# Fitting an antibody Fv to the ribonuclease P protein

A protein surface that mixes long, positively charged side chains with exposed nonpolar groups poses a double problem: a binder must find partners for the charges it covers while fitting closely enough to displace water. The site considered here, on the ribonuclease P protein component of Thermoanaerobacter pseudethanolicus, spread such a mixture over strands, loops and helical segments. All structures and binding outcomes below were predicted by computer, and none was measured at the bench.

Target sequence: MRRKIVKIKKSYEFKKVYSNGKSVANQFVVMYYMENNLGFNRVGYSVSKKIGKSVVRNRVRRLLHESFRLLDIEIKTGFDIIFVARGKIVEADFHTLKNSMRKLIMKTPLYAGNEK

Starting Fv: VH: EVQLVESGGGLVQPGGSLRLSCAASGFTFSSSDMNWVRQAPGKGLEWVGEIIKWRKYVTTHYAESVKGRFTISRDDSKNSLYLQMNSLKTEDTAVYYCARGGGGAGGSGEDIFGMDPWGQGTTVTVSS VL: DIVMTQTPLSLSVTPGQPASISCKSSQSQDDGGDGIIYNWVLQKPGQSPQRLIYETSNRSSGVPDRFSGSGSGTDFTLKISRVEAEDVGVYYCMQEDIPYTFGQGTKLEIK

Co-folded model of the target and the binder:
């Protein structure tokens, strides 16, 4: 199933989620999530200069986006979700990051597979 | 001081039911994920399950050995965690601990890896 | 389920000497890890478990710096640079992928 992606772009929207949402983490990412009242999900990616130079950061953003877009699990709608890259993410390939992202989401109430 | 105190342990026959409680203090219980872990006599630690809650959204996970028989719940207004144990078996005999955290969730910058703190434990004995 | 295998299962150490405990995860190294978090737990005699090391190498508050954790992939090590009498107990490694699992435990005793 293909996932429609609406991106969070504005810094105040990131700040709102960091301040009011809940987080969960593994060694590659911290995931923040919060209800948004929009009826669909929005996704943000935060890759700081500590991760590397521009080429590395752009690769990491692409990996995060593709990993999330191609997830094979159902996610509840109506959430803002932000993935914050951690330093070890530079060691991950697409397969590893996607698998780790799936497991992270399945720990949380975002996973729709436990709701019925 | 951060504290977790379990209660409700006792002797019960196989097939019986028991409800454990865990009273929390010294931290923001409503923003914390919670776990149950057990230890059979002379054995190692075994994870029983967790409850993850954010506002109205609740998710629970269980070890396969207890799935369908045990139910974790919480009452944030009472700072309390519960374990409802049904269809008890002799292999459920253990000390039961509650513990805060695990899974990396925290919301306010708290470090929640590795379950910290643990309660003192309450003993459940399932015996004819 | 991920199996956590500890070695040794029992360790007898002269006070002041170092100790080392190994833990291996059944998670495949070819997966690069799924970002799984690994921790160490100590249960002293007659006490409940306590967090010792979280996320491979971070000491919990109040844990002396003679304790150190390290590891990568699926292989993890807890080291005590100089064992003291209060270090007696059972050490468990654990992982935080559902279902969470613990190693068998390593009993540390003083000679």
């Amino acid at each position: 199933m293909r996932r429609k992606i609406v991106k969070i772009k504005k810094s105040y929207e990131f700040k709102k989620v960091y301040s009011n949402g809940k987080s969960v983490a593994n060694q590659f990412v911290v995931m923040y999530y919060m209800e948004n009242n929009l009826g669909f999900n929005r996704v943000g990616y935060s890759v700081s200069k500590k991760i590397g130079k521009s080429v590395v950061r752009n690769r990491v953003r692409r990996l995060l986006h593709e990993s999330f877009r191609l997830l094979d699990i159902e996610i509840k709608t109506g959430f803002d979700i932000i993935f914050v890259a951690r330093g070890k993410i530079v060691e991950a390939d697409f397969h590893t990051l996607k698998n780790s992202m799936r497991k992270l989401i399945m720990k949380t109430p975002l996973y729709a597979g436990n709701e019925k | 001081e951060v504290q977790l105190v379990e209660s409700g342990g006792g002797l019960v026959q196989p097939g019986g039911s028991l409800r454990l409680s865990c009273a929390a203090s010294g931290f923001t219980f409503s923003s914390s994920d919670m776990n149950w872990v057990r230890q059979a006599p002379g054995k190692g630690l075994e994870w029983v399950g967790e409850i993850i809650k954010w506002r109205k959204y609740v998710t629970t996970h269980y070890a396969e050995s207890v799935k369908g028989r045990f139910t974790i719940s919480r009452d944030d207004s009472k700072n309390s965690l519960y374990l409802q144990m049904n269809s008890l078996k002799t292999e459920d005999t253990a000390v039961y601990y509650c513990a805060r955290g695990g899974g990396g969730a925290g919301g306010s910058g708290e470090d929640i890896f590795g379950m910290d703190p643990w309660g003192q434990g309450t003993t459940v004995t399932v015996s004819s | 389920d991920i199996v956590m295998t500890q070695t040794p299962l029992s360790l007898s150490v002269t006070p002041g000497q170092p100790a080392s405990i190994s833990c291996k995860s059944s998670q495949s190294q070819d997966d690069g890890g799924d970002g799984i978090i690994y921790n160490w737990v100590l249960q002293k005699p007659g006490q409940s478990p306590q967090r010792l090391i979280y996320e491979t190498s971070n000491r919990s508050s109040g844990v002396p710096d003679r304790f150190s954790g390290s590891g990568s992939g699926t292989d993890f090590t807890l080291k005590i640079s100089r064992v003291e009498a209060e270090d007696v107990g059972v050490y468990y490694c654990m992982q935080e992928d559902i279902p969470y699992t613990f190693g068998q435990g390593t009993k540390l005793e003083i000679k």

Numbering runs sequentially along each chain, without an antibody scheme. Binder residues carry VH or VL, and unprefixed residues belong to the target.

At the start, VH W54 and VH Y57 lay against the patch around E35 and F79, while binder carboxylates paired with K22, R86 and K103. Each step mutated the parent sequence, meaning the best design up to that point.

## Step 1: VH D33N/D111I

With VH D33N/D111I, the design ranked far better and became the parent sequence. In CDR-H1, VH N33 replaced the salt bridge to K22 with a hydrogen bond. In CDR-H3, VH I111 rested against V30, whereas the aspartate had lacked a steady partner, and the loop gained backbone hydrogen bonds to S23 and A25. Nonpolar packing may have settled the loop along that strand, although this step did not separate the two mutations.

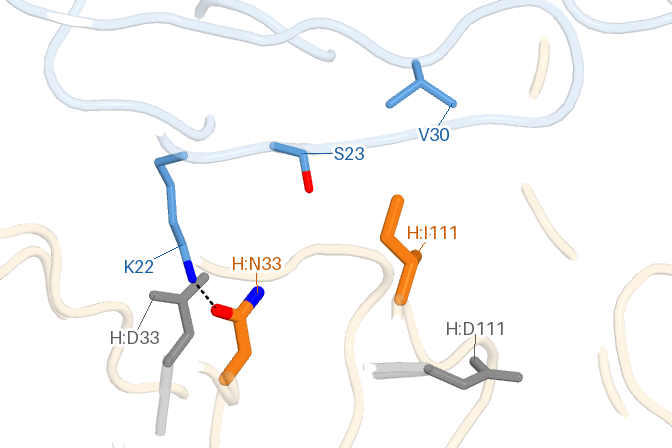
VH D33N/D111I near K22, S23 and V30, with old side chains gray, new ones orange and target residues blue. The close-ups each come from a single predicted structure, whose polar contacts are dashed; the description keeps to bonds found in a majority of the models.

## Step 2: VH R55G/A105P

VH R55G/A105P made binding far less likely, by the model, and no reliable complex emerged. VH R55 in CDR-H2 had only grazed N20, but the VH A105 backbone had hydrogen-bonded to S23. Proline lacks an amide hydrogen and glycine loosens a loop, so either could have contributed.

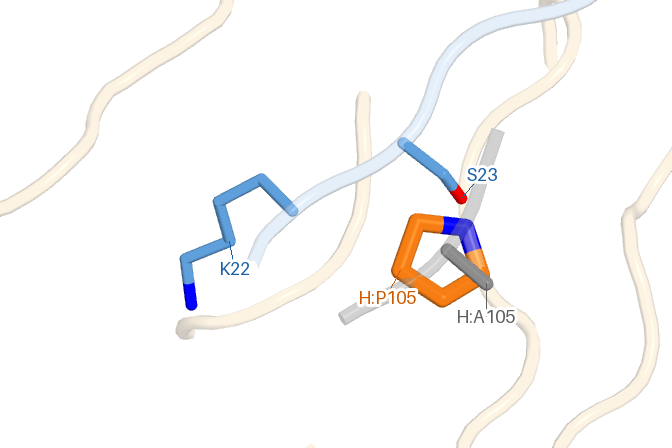
VH A105P beside K22 and S23.

## Step 3: VH G107W

The CDR-H3 mutation VH G107W underperformed in silico. Glycine's backbone hydrogen bond with G21 gave way to tryptophan packing against S19, and VH A105 lost its bonds to S23. The bulky ring probably pulled the loop out of alignment with the strand.

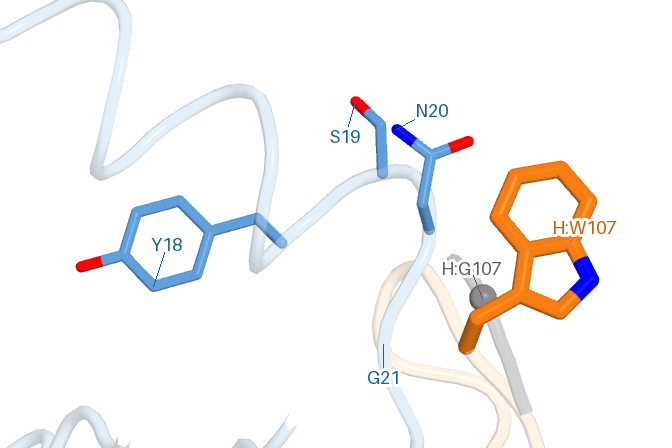
VH G107W with Y18, S19, N20 and G21.

## Step 4: VH G103S/A105V

VH G103S/A105V was predicted to bind more tightly and was carried forward. VH S103 kept the backbone bond with A25 and added a hydrogen bond to K107. VH V105 packed against S23, where alanine had made backbone bonds, while VH G107 released G21. Slightly larger side chains apparently suited this stretch of CDR-H3.

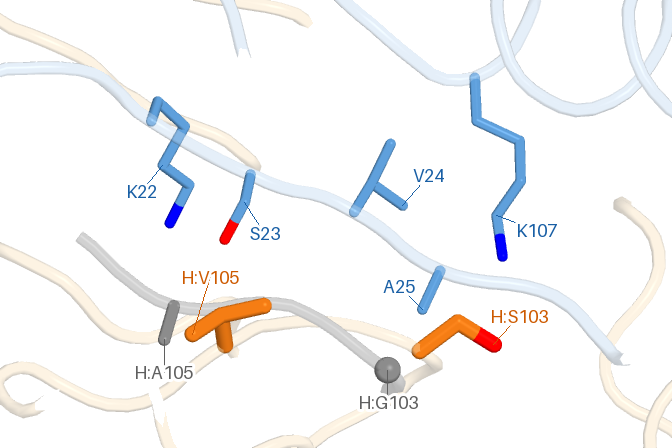
VH G103S/A105V with K22, S23, V24, A25 and K107.

## Step 5: VH V105P/F113Y

The pair VH V105P/F113Y ranked far worse, and its position on the target was uncertain. In the parent sequence, VH V105 had touched S23, and VH F113 had nestled against A25, N26 and R86. A constrained backbone or a buried hydroxyl might have been responsible.

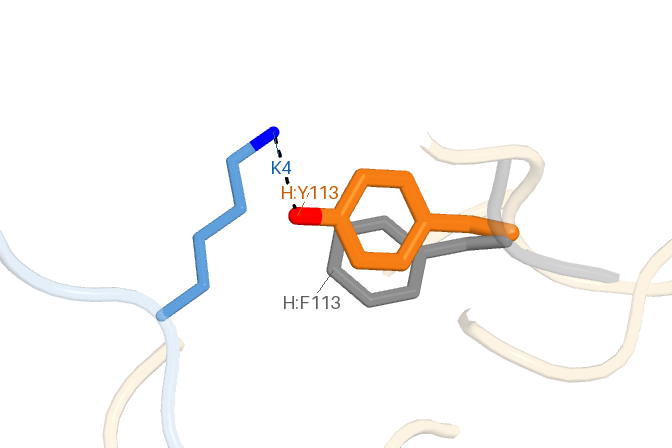
VH F113Y near K4, with the old binder superimposed on the new pose.

## Step 6: VL P99Y

VL P99Y outperformed the parent sequence in silico and replaced it. Neither residue at this CDR-L3 position made steady target contact. Elsewhere, K107 gained a salt bridge from VH E50 and a backbone hydrogen bond from VL D97, and VH W54 met F79. The benefit was presumably indirect, perhaps through a reshaped loop.

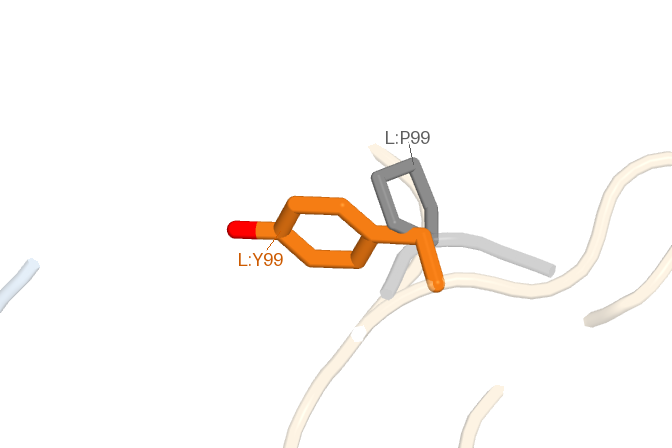
VL P99Y, with no target residue close enough to draw.

## Step 7: VL I37Y/Y100E

Far weaker binding was predicted for VL I37Y/Y100E, which yielded no dependable pose. VL I37 in CDR-L1 had covered N26 and Q27, and VL Y100 in CDR-L3 had hydrogen-bonded to K107. Glutamate can pair with lysine, but it lacks tyrosine's reach, and crowding at VL position 37 was also possible.

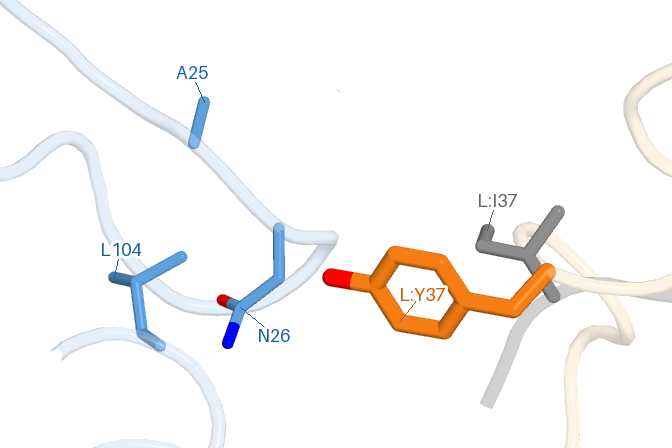
VL I37Y with A25, N26 and L104, the old binder overlaid on the new pose.

## Step 8: VH S103I

On its own, VH S103I ranked far worse. Isoleucine touched V24 but gave up the backbone bond with A25, and VH W54 lost M34, E35 and F79. A branched side chain seemed too bulky where glycine and serine had both fitted.

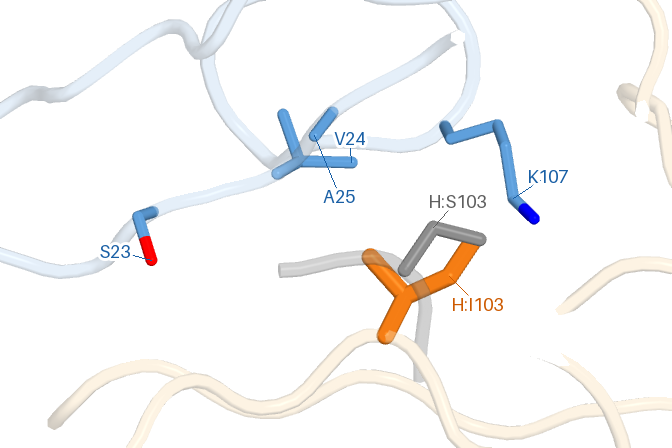
VH S103I among S23, V24, A25 and K107.

## Step 9: VH R55S/VL I98W

By the model, VH R55S/VL I98W was far less likely to bind, and it could not be placed with confidence. VH R55 had been peripheral, whereas VL I98 had lain against K103 and K107. Tryptophan may have overfilled that space, though neither mutation was tested alone.

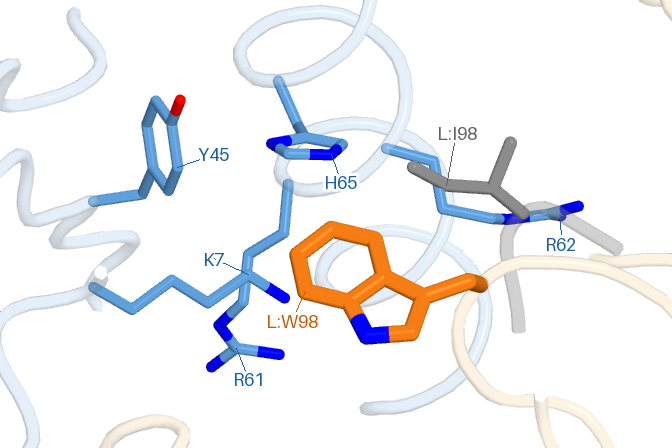
VL I98W with K7, Y45, R61, R62 and H65, the old binder superimposed on the new pose.

## Step 10: VH R55K/I111P

VH R55K/I111P left the ranking about the same and was not retained. VH K55 lost arginine's marginal contact with N20. VH P111 kept isoleucine's packing against V30 and R86 and added A25, suggesting that another nonpolar shape could serve. New salt bridges from VH E110 to K50 and R86 may have offset the lost backbone bond at VH S103.

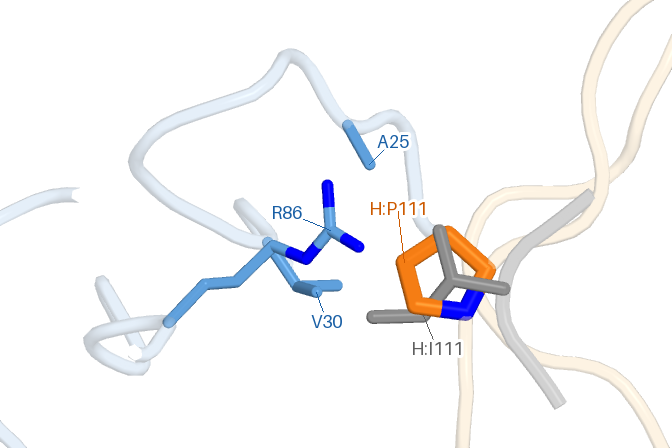
VH I111P beside A25, V30 and R86.

## Step 11: VH K53W/VL G33Q

The combination VH K53W/VL G33Q underperformed greatly in silico. VH W53, like the lysine, only brushed the target, while VL Q33 exchanged a glancing contact with T96 for a backbone hydrogen bond to Q27. However, VH W54 left M34, E35 and F79, possibly displaced by its large new neighbor.

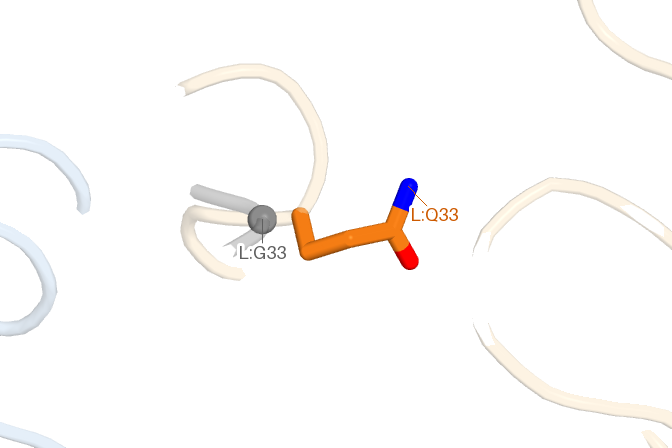
VL G33Q, with no target residue within drawing range.

## Step 12: VH I111D

The reversion VH I111D was predicted to bind far more weakly. Packing against V30 and R86 vanished, and aspartate found no lasting partner despite the arginine's positive charge. This single mutation showed that the position mattered, probably because the patch favored a hydrocarbon surface over a strongly hydrated carboxylate.

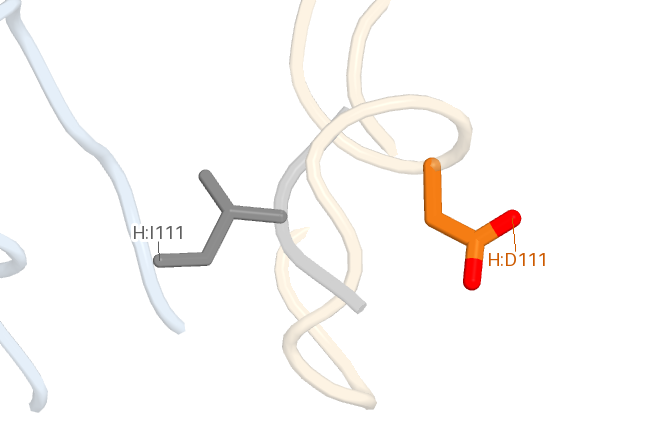
VH I111D, the old binder overlaid on the new pose, with no target residue near enough to draw.

## Step 13: VH V105A/I111D

Reverting two positions with VH V105A/I111D ranked far worse. VH A105 retained a backbone bond to S23 but lacked valine's packing, and VH D111 again abandoned V30 and R86. The loss of nonpolar contact in CDR-H3 was the likely cost.

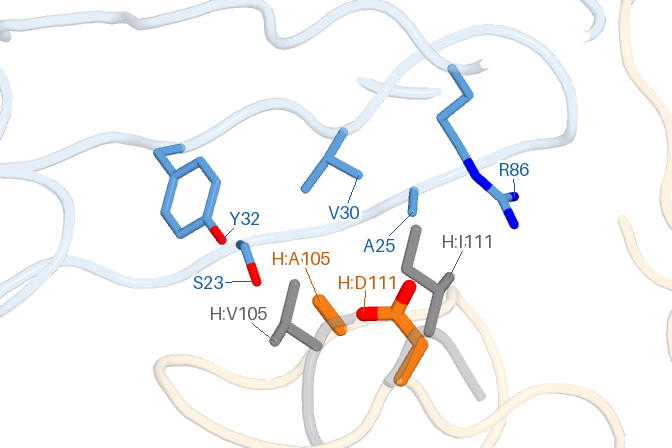
VH V105A/I111D with S23, A25, V30, Y32 and R86.

## Step 14: VH G104Y

Predicted binding hardly changed with VH G104Y, so the parent sequence stood. Glycine had skimmed S23, V24 and A25, and tyrosine skimmed only S23. VH S103 exchanged one hydrogen bond to A25 for another. The ring appeared to be accommodated without finding useful packing.

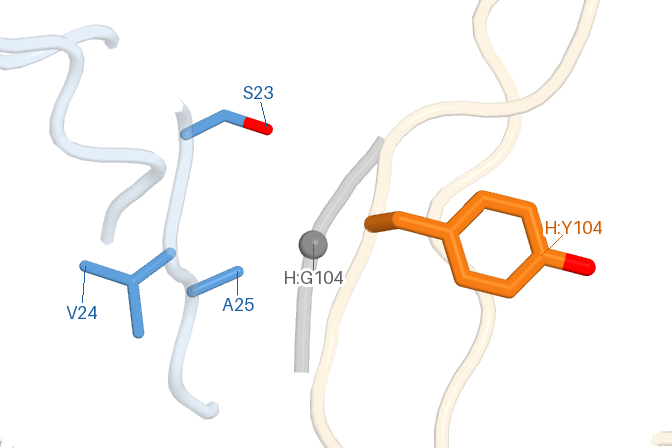
VH G104Y alongside S23, V24 and A25.

## Step 15: VH E50K/Y57F

The CDR-H2 pair VH E50K/Y57F was less likely to bind, by the model. VH K50 lost the salt bridge to K107 and put a like charge nearby. VH F57 preserved ring packing against E35, F79 and P109 but could not hydrogen-bond to E35. Either polar loss could have explained the decline.

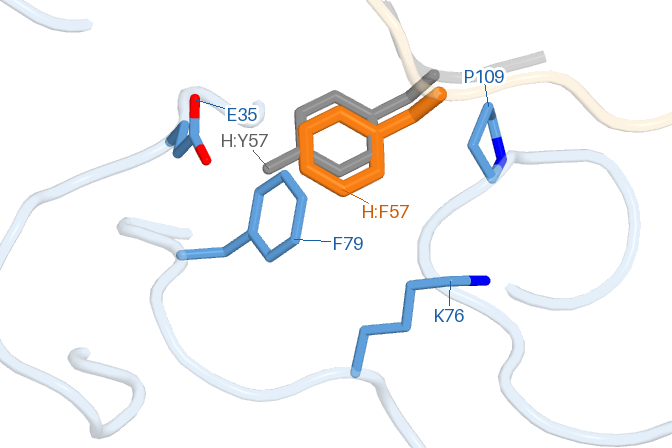
VH Y57F with E35, K76, F79 and P109.

## Step 16: VH V105A

Taken alone, VH V105A underperformed by a wide margin in silico. Alanine hydrogen-bonded to S23 through its backbone but no longer packed against it, and contacts with F79 and P109 slipped elsewhere. Valine's extra carbons therefore seemed valuable, supporting a role for them in step 4.

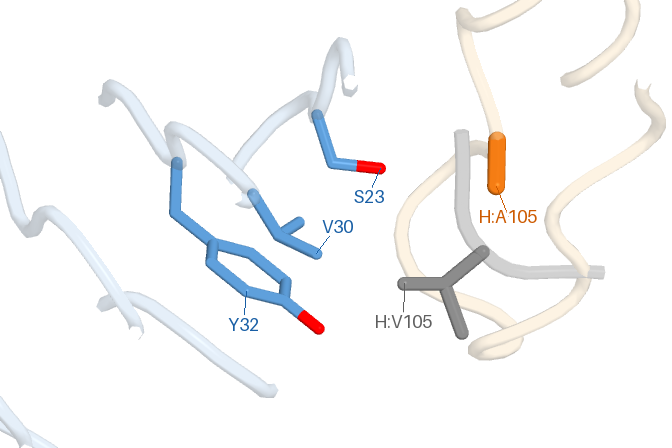
VH V105A near S23, V30 and Y32.

## Step 17: VH V105P/G106N

VH V105P/G106N ranked about level with the parent sequence and was not adopted. Proline traded valine's S23 contacts for packing against V30 and Y32, while VH position 106 remained without a steady partner. Proline was thus tolerable here, so the declines in steps 2 and 5 may have depended on the accompanying mutations or the earlier sequence context.

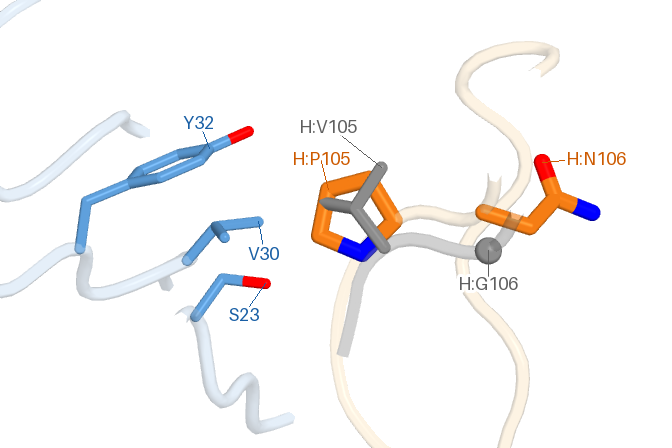
VH V105P/G106N with S23, V30 and Y32.

## Step 18: VH I111D/VL S60A

For VH I111D/VL S60A, the prediction was far weaker binding. VL position 60, in CDR-L2, made no steady contact in either form, while VH D111 forfeited V30 and R86. Judging from step 12, the aspartate was probably sufficient to explain the result.

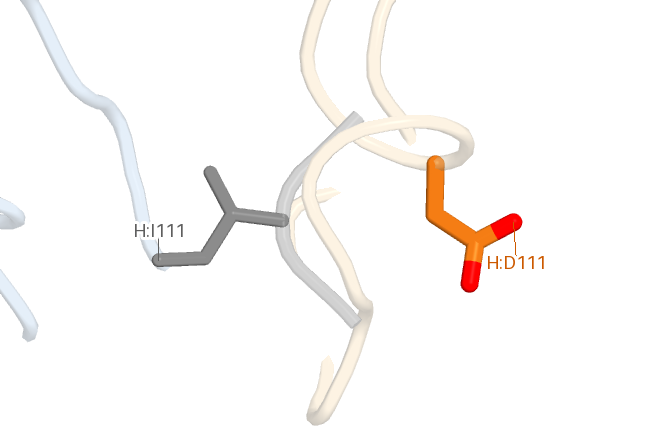
VH I111D with the old binder superimposed on the new pose and no target residue in drawing range.

## Step 19: VL I36E/I98E

VL I36E/I98E ranked far worse and gave no trustworthy complex. VL I36 had lightly touched Q27 and K103, and VL I98 had pressed against K103 and K107. A lysine has a hydrocarbon stem as well as a charged tip, and added negative charge apparently could not replace packing along those stems.

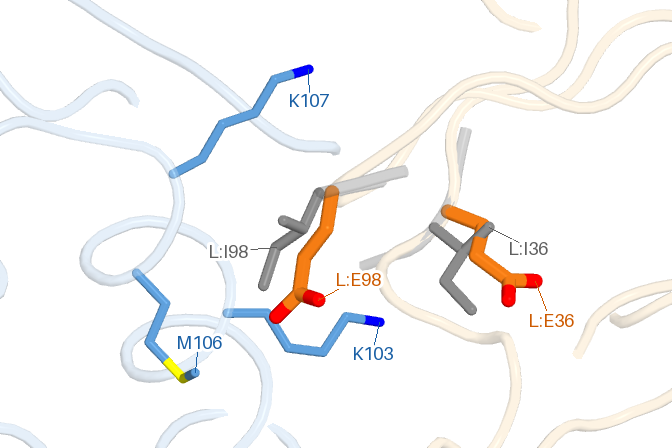
VL I36E/I98E with K103, M106 and K107.

## The design carrying VH D33N/G103S/A105V/D111I and VL P99Y

The best design overall arose in step 6, included the mutations of steps 1 and 4, and ranked far better than the start. Its interface was predicted with confidence.

Final Fv: VH: EVQLVESGGGLVQPGGSLRLSCAASGFTFSSSNMNWVRQAPGKGLEWVGEIIKWRKYVTTHYAESVKGRFTISRDDSKNSLYLQMNSLKTEDTAVYYCARGGSGVGGSGEIIFGMDPWGQGTTVTVSS VL: DIVMTQTPLSLSVTPGQPASISCKSSQSQDDGGDGIIYNWVLQKPGQSPQRLIYETSNRSSGVPDRFSGSGSGTDFTLKISRVEAEDVGVYYCMQEDIYYTFGQGTKLEIK

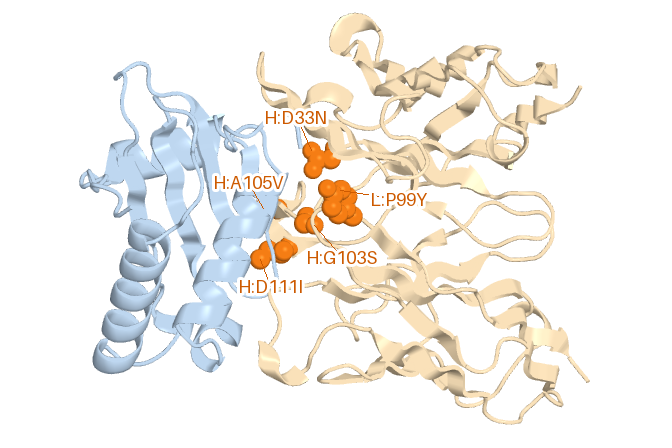
The whole final complex, with the target pale blue, the binder pale orange and side chains changed from the start as orange spheres.

The predictions favored a CDR-H3 that followed the target strand from S23 to A25 and supplied compact nonpolar packing. Single mutations gave the firmest evidence, supporting a small residue at VH 103, valine over alanine at VH 105, and isoleucine over aspartate at VH 111, facing V30 and R86. Proline was tolerated at the latter two positions in particular combinations. Tyrosine at VL 99 appeared to help indirectly.

Around that loop, the favored models placed aromatic VH W54 and VH Y57 by E35 and F79, VH F113 by A25 and R86, and aliphatic VL I37 and VL I98 against N26 and Q27 and against K103 and K107, respectively. VH N33 hydrogen-bonded to K22, while acids met the other charges: VH E50 at K107, VL D34 and VL D97 at K103, and VL E55 at R86. These assignments rested on modelled contacts and, in some cases, paired mutations.

The predictions disfavored bulk at VH 103 and VH 107 and, less certainly, a positive charge at VH 50. Above all, they argued against exchanging a well-packed nonpolar side chain for an acid merely because a lysine or arginine lay nearby.